# Editing a nanobody against a SnoaL-like domain-containing protein

Target, a SnoaL-like domain-containing protein: MHEAREYYRAIDSHAYDDLSELLDPAFVHYRPDRTIEGREGFVEFMREKRPMKDTSHEVRTVYEADEGVAVRGRLLDSEGEALFGFVDVFEFSTAGIAAIYTYSR

Starting nanobody: QWQLVESGGGLVQAGGSLRLSCTASGFTSPILVMGWYRQTAGNEREWVAFILINGRKNYADSVKGRFTISRDNAKNTVYLQMNSLKPEDTAVYYCAALTIDSYYGPAYWGQGTPVTVSS

In silico complex, binder last:
């Protein structure tokens, strides 16, 4: 739960060292169209490559289960207006967030 | 298979106008943002103008007041009306898009359409 909220805070505040500390070294980000493998590659992508850096994540609902956490939220533009909704499913290891599966609506 | 098809580039005199269009097809999820980058020889692509799924438009400072981006949602097409063109607007203009499934990127890119503004 705390790690999932910190994930969004770190991204939205551009705190990429904090983001790296939350992720398992073998972290994988799964999207329907693409997979990004490896913590270092993901963090570098978020720091340098992502096209939209002035967005923020609004967490609407957090669903906790023994096997992980699901977050339902919205991506907001720079003025706080909604762009789209998402669900992120978090998987954890002893080293941190091991995987996120992202679905958007 | 997804496509971004650009048109409208060409040669124009300084002070003239061009209208670029980009049509998206074959995407399996809604387009989050669509618009234009441009690139001159030896330089990285620079963003020009974008329109977001919620209708918000953004322009680079160098083109504000001269360029207008618009969208026809029925055709999944964006247009870039380029007025008062200057020689420094000479570049290859690339259509770029993100879907809501790929909002972190990397972006989808068109093949580019050359624009030459002669003095």
């Amino acid at each position: 739960m705390h790690e999932a909220r910190e994930y969004y805070r770190a991204i939205d505040s551009h705190a990429y060292d904090d983001l790296s500390e939350l992720l398992d070294p073998a972290f994988v980000h799964y999207r329907p169209d693409r997979t990004i493998e490896g913590r270092e590659g993901f963090v570098e992508f978020m720091r340098e490559k992502r096209p939209m850096k002035d967005t923020s994540h609004e967490v609407r609902t957090v669903y906790e289960a023994d096997e992980g956490v699901a977050v339902r939220g919205r991506l907001l533009d720079s003025e706080g207006e909604a762009l789209f909704g998402f669900v992120d499913v978090f998987e954890f290891s002893t080293a941190g967030i091991a995987a996120i599966y992202t679905y958007s609506r | 298979q997804w496509q971004l098809v650009e048109s409208g580039g060409g040669l124009v005199q300084a002070g003239g106008s061009l209208r670029l269009s980009c049509t998206a097809s074959g995407f399996t999820s809604p387009i989050l943002v669509m618009g234009w980058y441009r690139q001159t020889a030896g330089n990285e692509r620079e963003w020009v103008a974008f329109i977001l799924i919620n209708g918000r438009k953004n322009y680079a400072d160098s083109v504000k007041g001269r360029f207008t981006i618009s969208r026809d949602n029925a055709k999944n097409t964006v247009y870039l009306q380029m007025n008062s063109l200057k020689p420094e607007d000479t570049a290859v203009y690339y259509c770029a898009a993100l879907t809501i499934d790929s909002y972190y990127g990397p972006a989808y890119w068109g093949q580019g359409t050359p624009v030459t503004v002669s003095s």

The nanobody's CDR1 and CDR2 loops meet a hydrophobic patch formed by target M52, L83 and F84, with acidic target D77 at its edge. CDR3 covers more varied ground, including target R31, R34, F45 and S104.

Residues belong to the binder unless identified as the target's, and numbering is sequential along each chain rather than following an antibody scheme. Every structure here, like every gain, loss or unchanged result, is a computational estimate rather than a measurement. Each variant is made from, and compared with, the best design so far, called the parent.

## 1. A107L

A107, in CDR3, makes no steady contact with the target. Might the A107L variant be expected to bind more poorly?

Prediction: No; it should bind better, and it becomes the parent. Leucine finds no steady partner either, but Y103 gains packing against target M52 and a hydrogen bond to target T55, while R56 loses its packing against target D77. The benefit may be indirect, arising from how the loop settles.

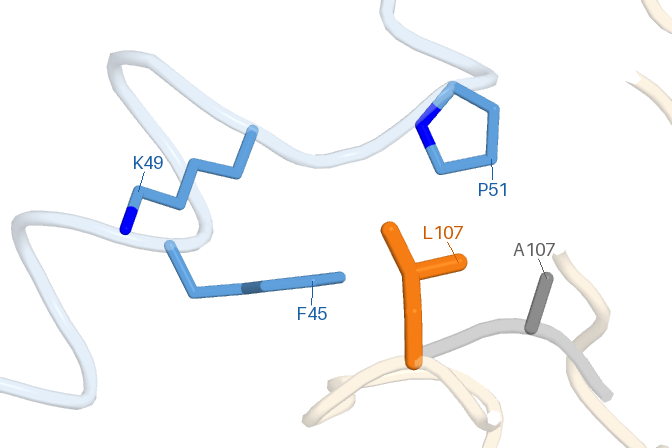
A107L near target F45, K49 and P51, with the old side chain gray, the new one orange and target residues blue. Here and below, any dashes link polar atoms that lie close in one sampled model; the discussion ignores those that don't recur across predictions.

## 2. K57I

K57, in CDR2, has no lasting partner on the target. If the binder carried K57I, would its predicted binding get stronger?

Prediction: No, binding would stay about the same, so the parent is kept. Isoleucine also stays clear of the target, which probably explains why trading a charge for a hydrophobic group matters so little.

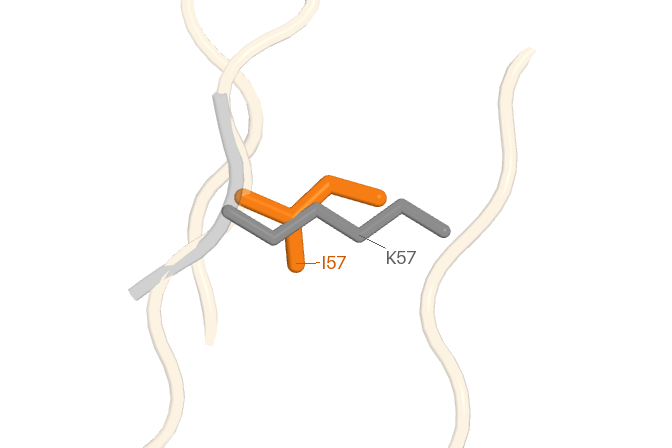
K57I, with no target residue near enough to be drawn.

## 3. V33I

In the parent, V33 of CDR1 only grazes target P51. Does V33I weaken the modelled interaction?

Prediction: No, the interaction tightens, and V33I is carried forward with A107L. Isoleucine rests against target M52, while L32 and Y103 lose touch with that methionine and Y103 gives up its bond to target T55. Y104 gains contact with target R50, and P106 with target F45. One extra carbon plausibly helps position 33 reach the hydrophobic patch.

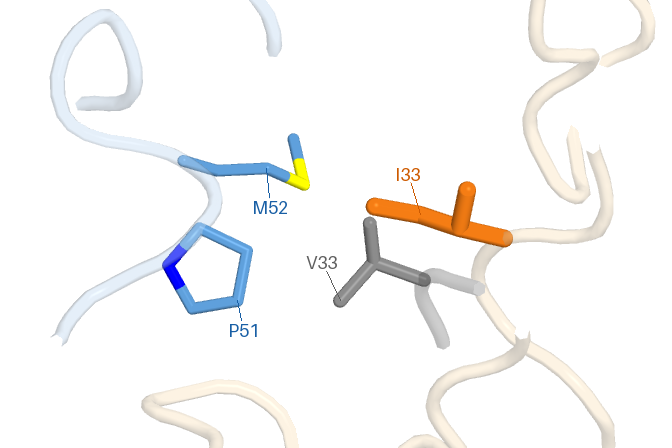
V33I beside target P51 and M52.

## 4. D101L

D101, in CDR3, lies against P32 in a target loop. Might the D101L variant be expected to bind more poorly?

Prediction: Yes, much poorer binding is expected, and the parent stands. Leucine still touches target P32, and L32 regains target M52, so the contacts do not explain the loss. Perhaps aspartate supports the loop's shape or better suits a partly exposed position.

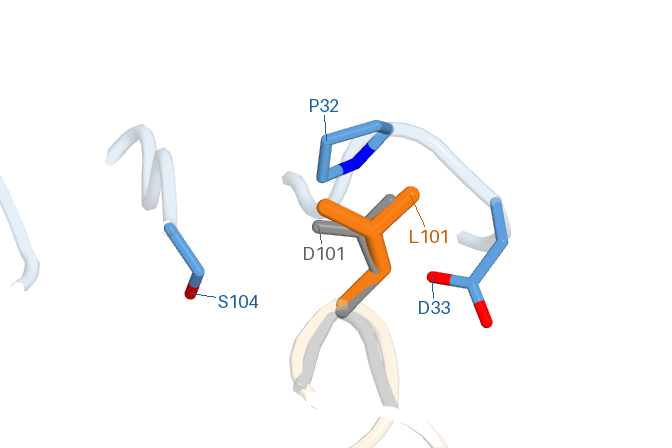
D101L with target P32, D33 and S104.

## 5. Y103F

Y103, in CDR3, sets its ring against target L75 and F84. If the binder carried Y103F, would its predicted binding get stronger?

Prediction: No, it would be about the same, and tyrosine stays. Phenylalanine keeps both hydrophobic contacts, suggesting that the hydroxyl contributes little in this parent.

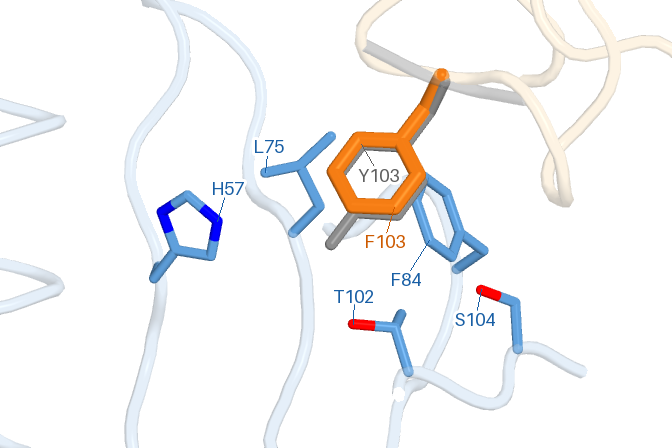
Y103F among target H57, L75, F84, T102 and S104.

## 6. G105M/L107D

In CDR3, the backbone of G105 hydrogen-bonds to target R31, and L107 now rests on target P51. Does G105M/L107D weaken the modelled interaction?

Prediction: Yes, it weakens it greatly, and neither edit is kept. Methionine contacts target R34 and F45, and aspartate forms a salt bridge with target R34. The backbone bond to target R31 passes from position 105 to I100, while Y104 loses packing against target H57 and P106 against target F45. Methionine may crowd the loop, or leucine may be missed; this pair cannot separate the two effects.

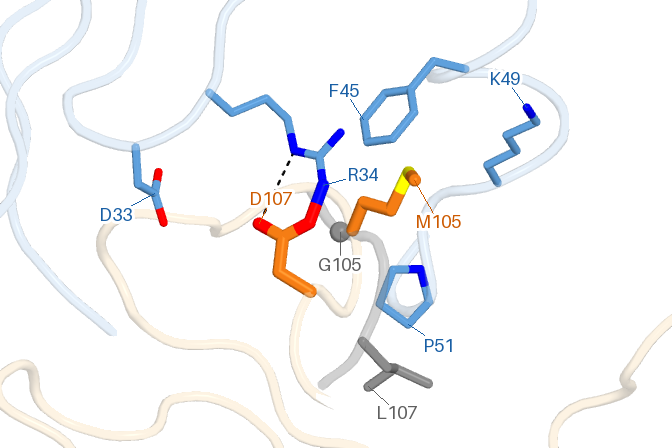
G105M/L107D with target D33, R34, F45, K49 and P51.

## 7. Y103W

Y103 touches target L75 and F84 with a single ring, whereas tryptophan has two fused rings. Might the Y103W variant be expected to bind more poorly?

Prediction: Yes, poorer binding is expected, so the parent is unchanged. Tryptophan keeps both partners and also reaches target H57. Since phenylalanine is tolerated, the broader ring system may fit awkwardly despite the added contact.

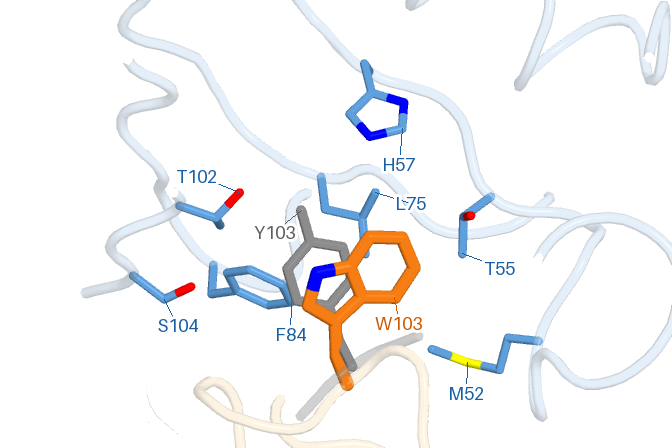
Y103W amid target residues including H57, L75 and F84.

## 8. I100M

I100, in CDR3, nestles against target strand residues F84, S104 and R105, with a backbone hydrogen bond to that serine. If the binder carried I100M, would its predicted binding get stronger?

Prediction: No, it would weaken sharply instead, and isoleucine stays. Methionine preserves these contacts and L32 regains target M52, leaving no obvious cause. Possibly the β-branched isoleucine holds a shape that flexible methionine cannot.

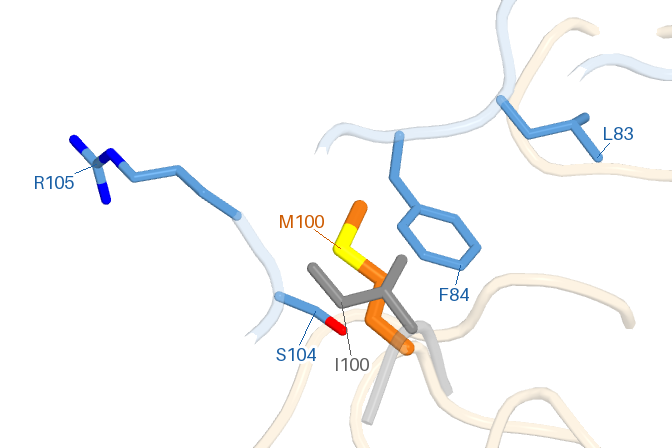
I100M against target L83, F84, S104 and R105.

## 9. K57I/Y103R

K57 has no steady target contact, while Y103 leans on target L75 and F84. Does K57I/Y103R weaken the modelled interaction?

Prediction: No, the interaction tightens greatly, and both edits enter the parent. Arginine lies along target F84 and F86, forms a salt bridge with target D88 and hydrogen-bonds to target T102. Neighbouring S102 gains hydrogen bonds to target R31 and D33, although L98 leaves target P51.

I57 still has no partner, and K57I alone is neutral in variant 2, so Y103R probably supplies the gain. Arginine's carbon chain can take over some of a ring's packing, while its charged tip reaches an acid that none of the aromatic residues engages.

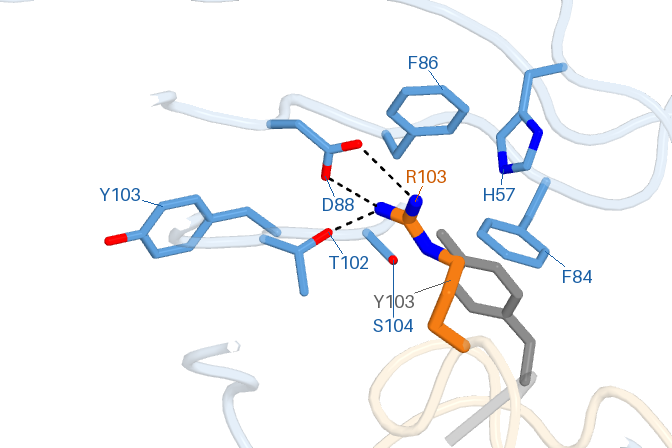
Y103R with target residues including F84, F86, D88 and T102.

## 10. Y104F/G105Y

Y104, in CDR3, touches target H29, M46, R50 and H57, and hydrogen-bonds to the last of these. G105 has its backbone bond to target R31. Might the Y104F/G105Y variant be expected to bind more poorly?

Prediction: Yes, far poorer binding is expected, and both edits are dropped. Phenylalanine loses target H29 and the hydrogen bond to target H57. Y105 keeps the backbone bond and meets target I36, F42 and F45, but P106 loses target F45. The missing hydroxyl, the added bulk or both could be responsible.

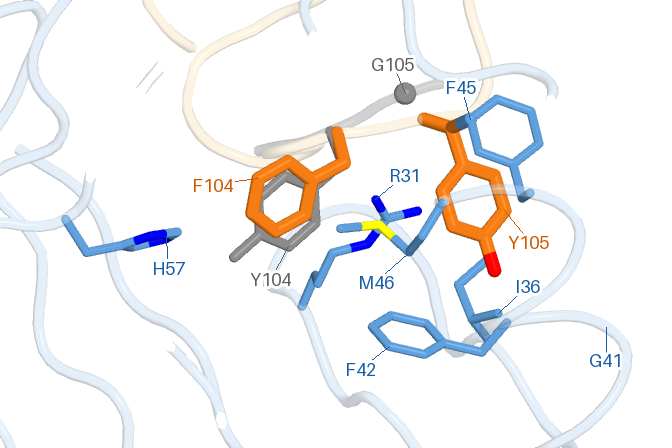
Y104F/G105Y with target residues including R31, I36, F42, F45, M46 and H57.

## 11. G105A

G105 bonds to target R31 through its backbone, and alanine adds a methyl group there. If the binder carried G105A, would its predicted binding get stronger?

Prediction: No, it would become much weaker, so glycine stays. Alanine loses the bond and only brushes target R31, R34, I36 and F45. Target R34 also trades a hydrogen bond with Y108 for one with S102. Such a cost for so small a group suggests tight space, or a backbone conformation that only glycine adopts easily.

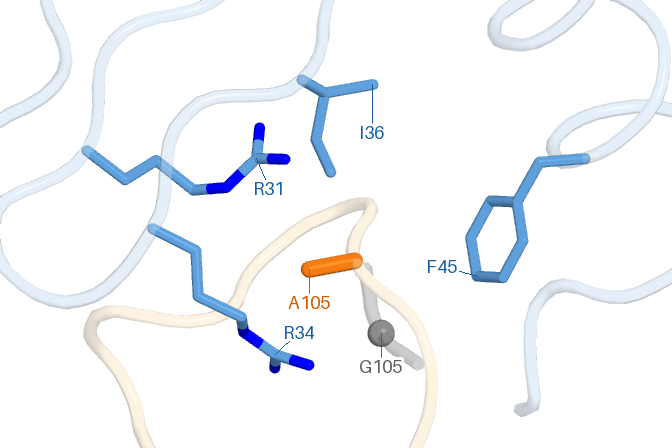
G105A near target R31, R34, I36 and F45.

## 12. G105D

G105 is hydrogen-bonded to target R31, with target R34 nearby. Does G105D, which adds a negative charge, weaken the modelled interaction?

Prediction: Yes, it weakens it severely, and the parent is retained. Aspartate forms salt bridges with both arginines and touches target F45. However, P106 shifts from target R34 and F45 to target P51, and R103 loses its hydrogen bond to target T102. Pairing charges apparently cannot repay the disturbance to the loop.

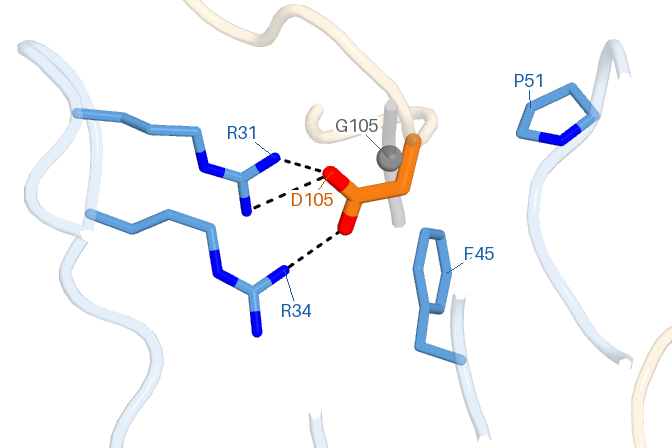
G105D with target R31, R34, F45 and P51.

## 13. G105V

Here a branched hydrophobic residue replaces the glycine that bonds to target R31. Might the G105V variant be expected to bind more poorly?

Prediction: Yes, it should bind far more poorly, and it is set aside. Valine keeps the backbone bond and contacts target F45, K49 and R50, yet P106 again loses target F45. Preserving the bond is evidently not enough, which supports the idea that glycine's size or backbone freedom matters.

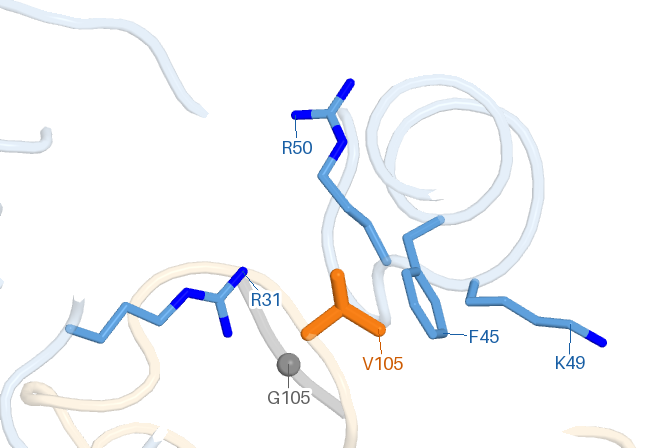
G105V beside target R31, F45, K49 and R50.

## 14. R56L/P106G

R56, in CDR2, lies against target D77 and E79. P106, in CDR3, rests on target R34 and F45, with a backbone hydrogen bond to that arginine. If the binder carried R56L/P106G, would its predicted binding get stronger?

Prediction: No, it would weaken greatly instead, and the parent stands. The variant cannot be placed reliably on the target, so its contacts are unknown. Removing a positive charge beside an acidic loop could hurt, as could losing proline's rigidity and packing, but neither edit is tested alone.

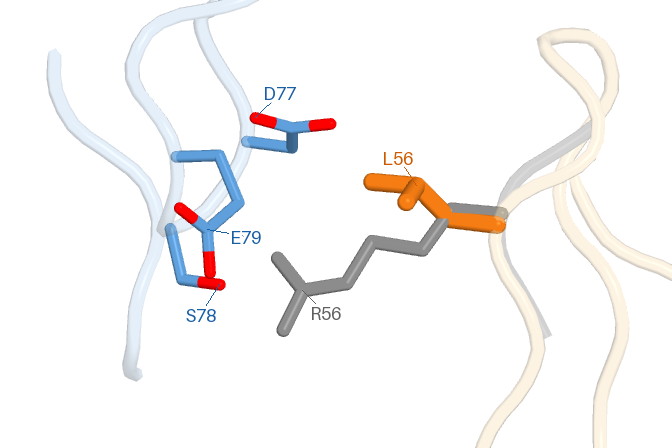
R56L, overlaid on the parent's pose, near target D77, S78 and E79.

## 15. N54Y

N54, in CDR2, hydrogen-bonds to target D77 and touches target L83. Does N54Y weaken the modelled interaction?

Prediction: Yes, it weakens the interaction, so asparagine stays. Tyrosine still touches target L83 and bonds to its backbone in place of target D77. Meanwhile L32 and L52 lose target M52, and I53 loses target L83. The larger ring may lever its neighbours off the hydrophobic patch.

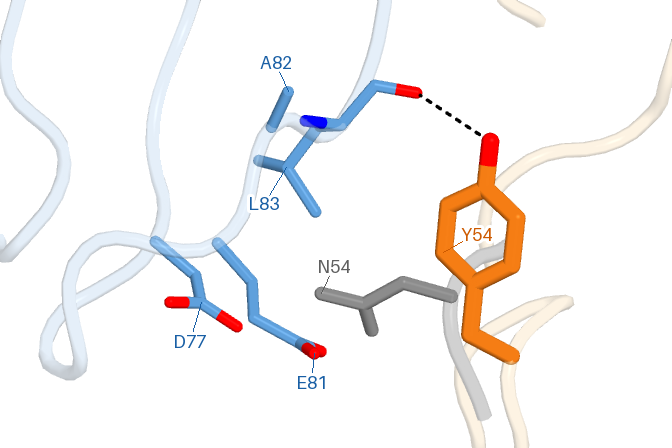
N54Y with target D77, E81, A82 and L83.

## 16. Y104I/P106I

Y104 sits among target H29, M46, R50 and H57, while P106 meets target R34 and F45; each also makes a hydrogen bond. Might the Y104I/P106I variant be expected to bind more poorly?

Prediction: Yes, much poorer binding is expected, and neither edit is adopted. No trustworthy arrangement of the complex emerges, so new contacts cannot be read. Isoleucine offers neither tyrosine's hydroxyl-bearing ring nor proline's backbone constraint, and either loss might unsettle CDR3.

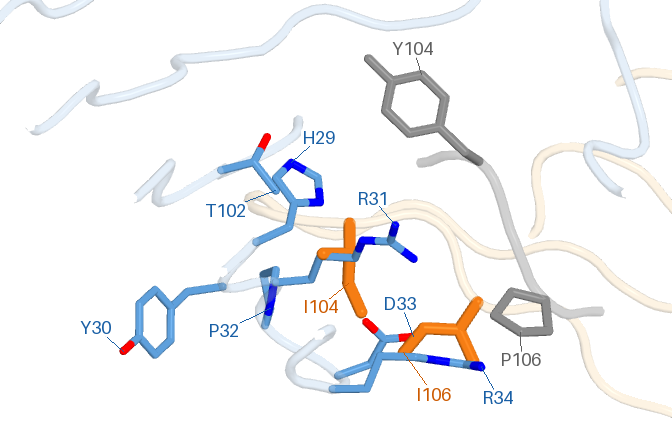
Y104I/P106I, overlaid on the parent's pose, near target H29 through R34 and T102.

## What this target wants from a binder

The best design is variant 9, carrying V33I/K57I/Y103R/A107L, and it is predicted to bind far better than the starting nanobody.

Final sequence: QWQLVESGGGLVQAGGSLRLSCTASGFTSPILIMGWYRQTAGNEREWVAFILINGRINYADSVKGRFTISRDNAKNTVYLQMNSLKPEDTAVYYCAALTIDSRYGPLYWGQGTPVTVSS

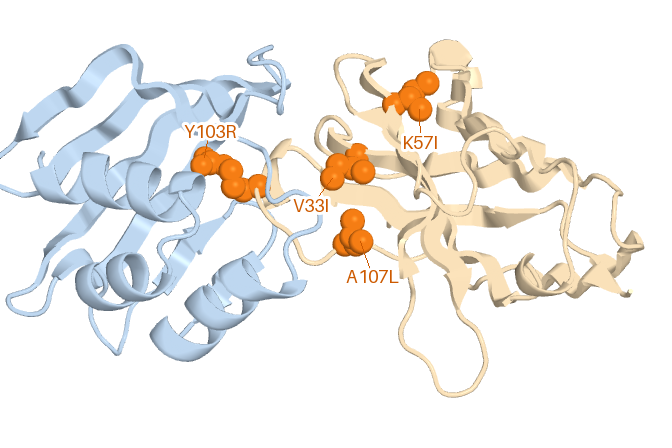
The whole final complex, with the target pale blue, the binder pale orange and side chains that differ from the start as orange spheres.

The predictions favor hydrophobic cover for target M52, L83 and F84, supplied by L32, I33, L52 and I53. At the patch's acidic edge, compact N54 hydrogen-bonds to target D77, with R56 alongside. Position 57 appears indifferent to the choice of lysine or isoleucine.

In CDR3, they favor arginine at 103, which combines packing with a salt bridge to target D88, together with isoleucine at 100, aspartate at 101, glycine at 105 and leucine at 107. S102 and Y108 add hydrogen bonds around target D33. Y104 and P106 look worth keeping, although they, like R56, are changed only in pairs.

They disfavor tyrosine at 54, tryptophan at 103, methionine at 100, leucine at 101 and every side chain tried at 105. On this surface, the predictions favor side chains that fit the existing loops over those that simply touch more of the target.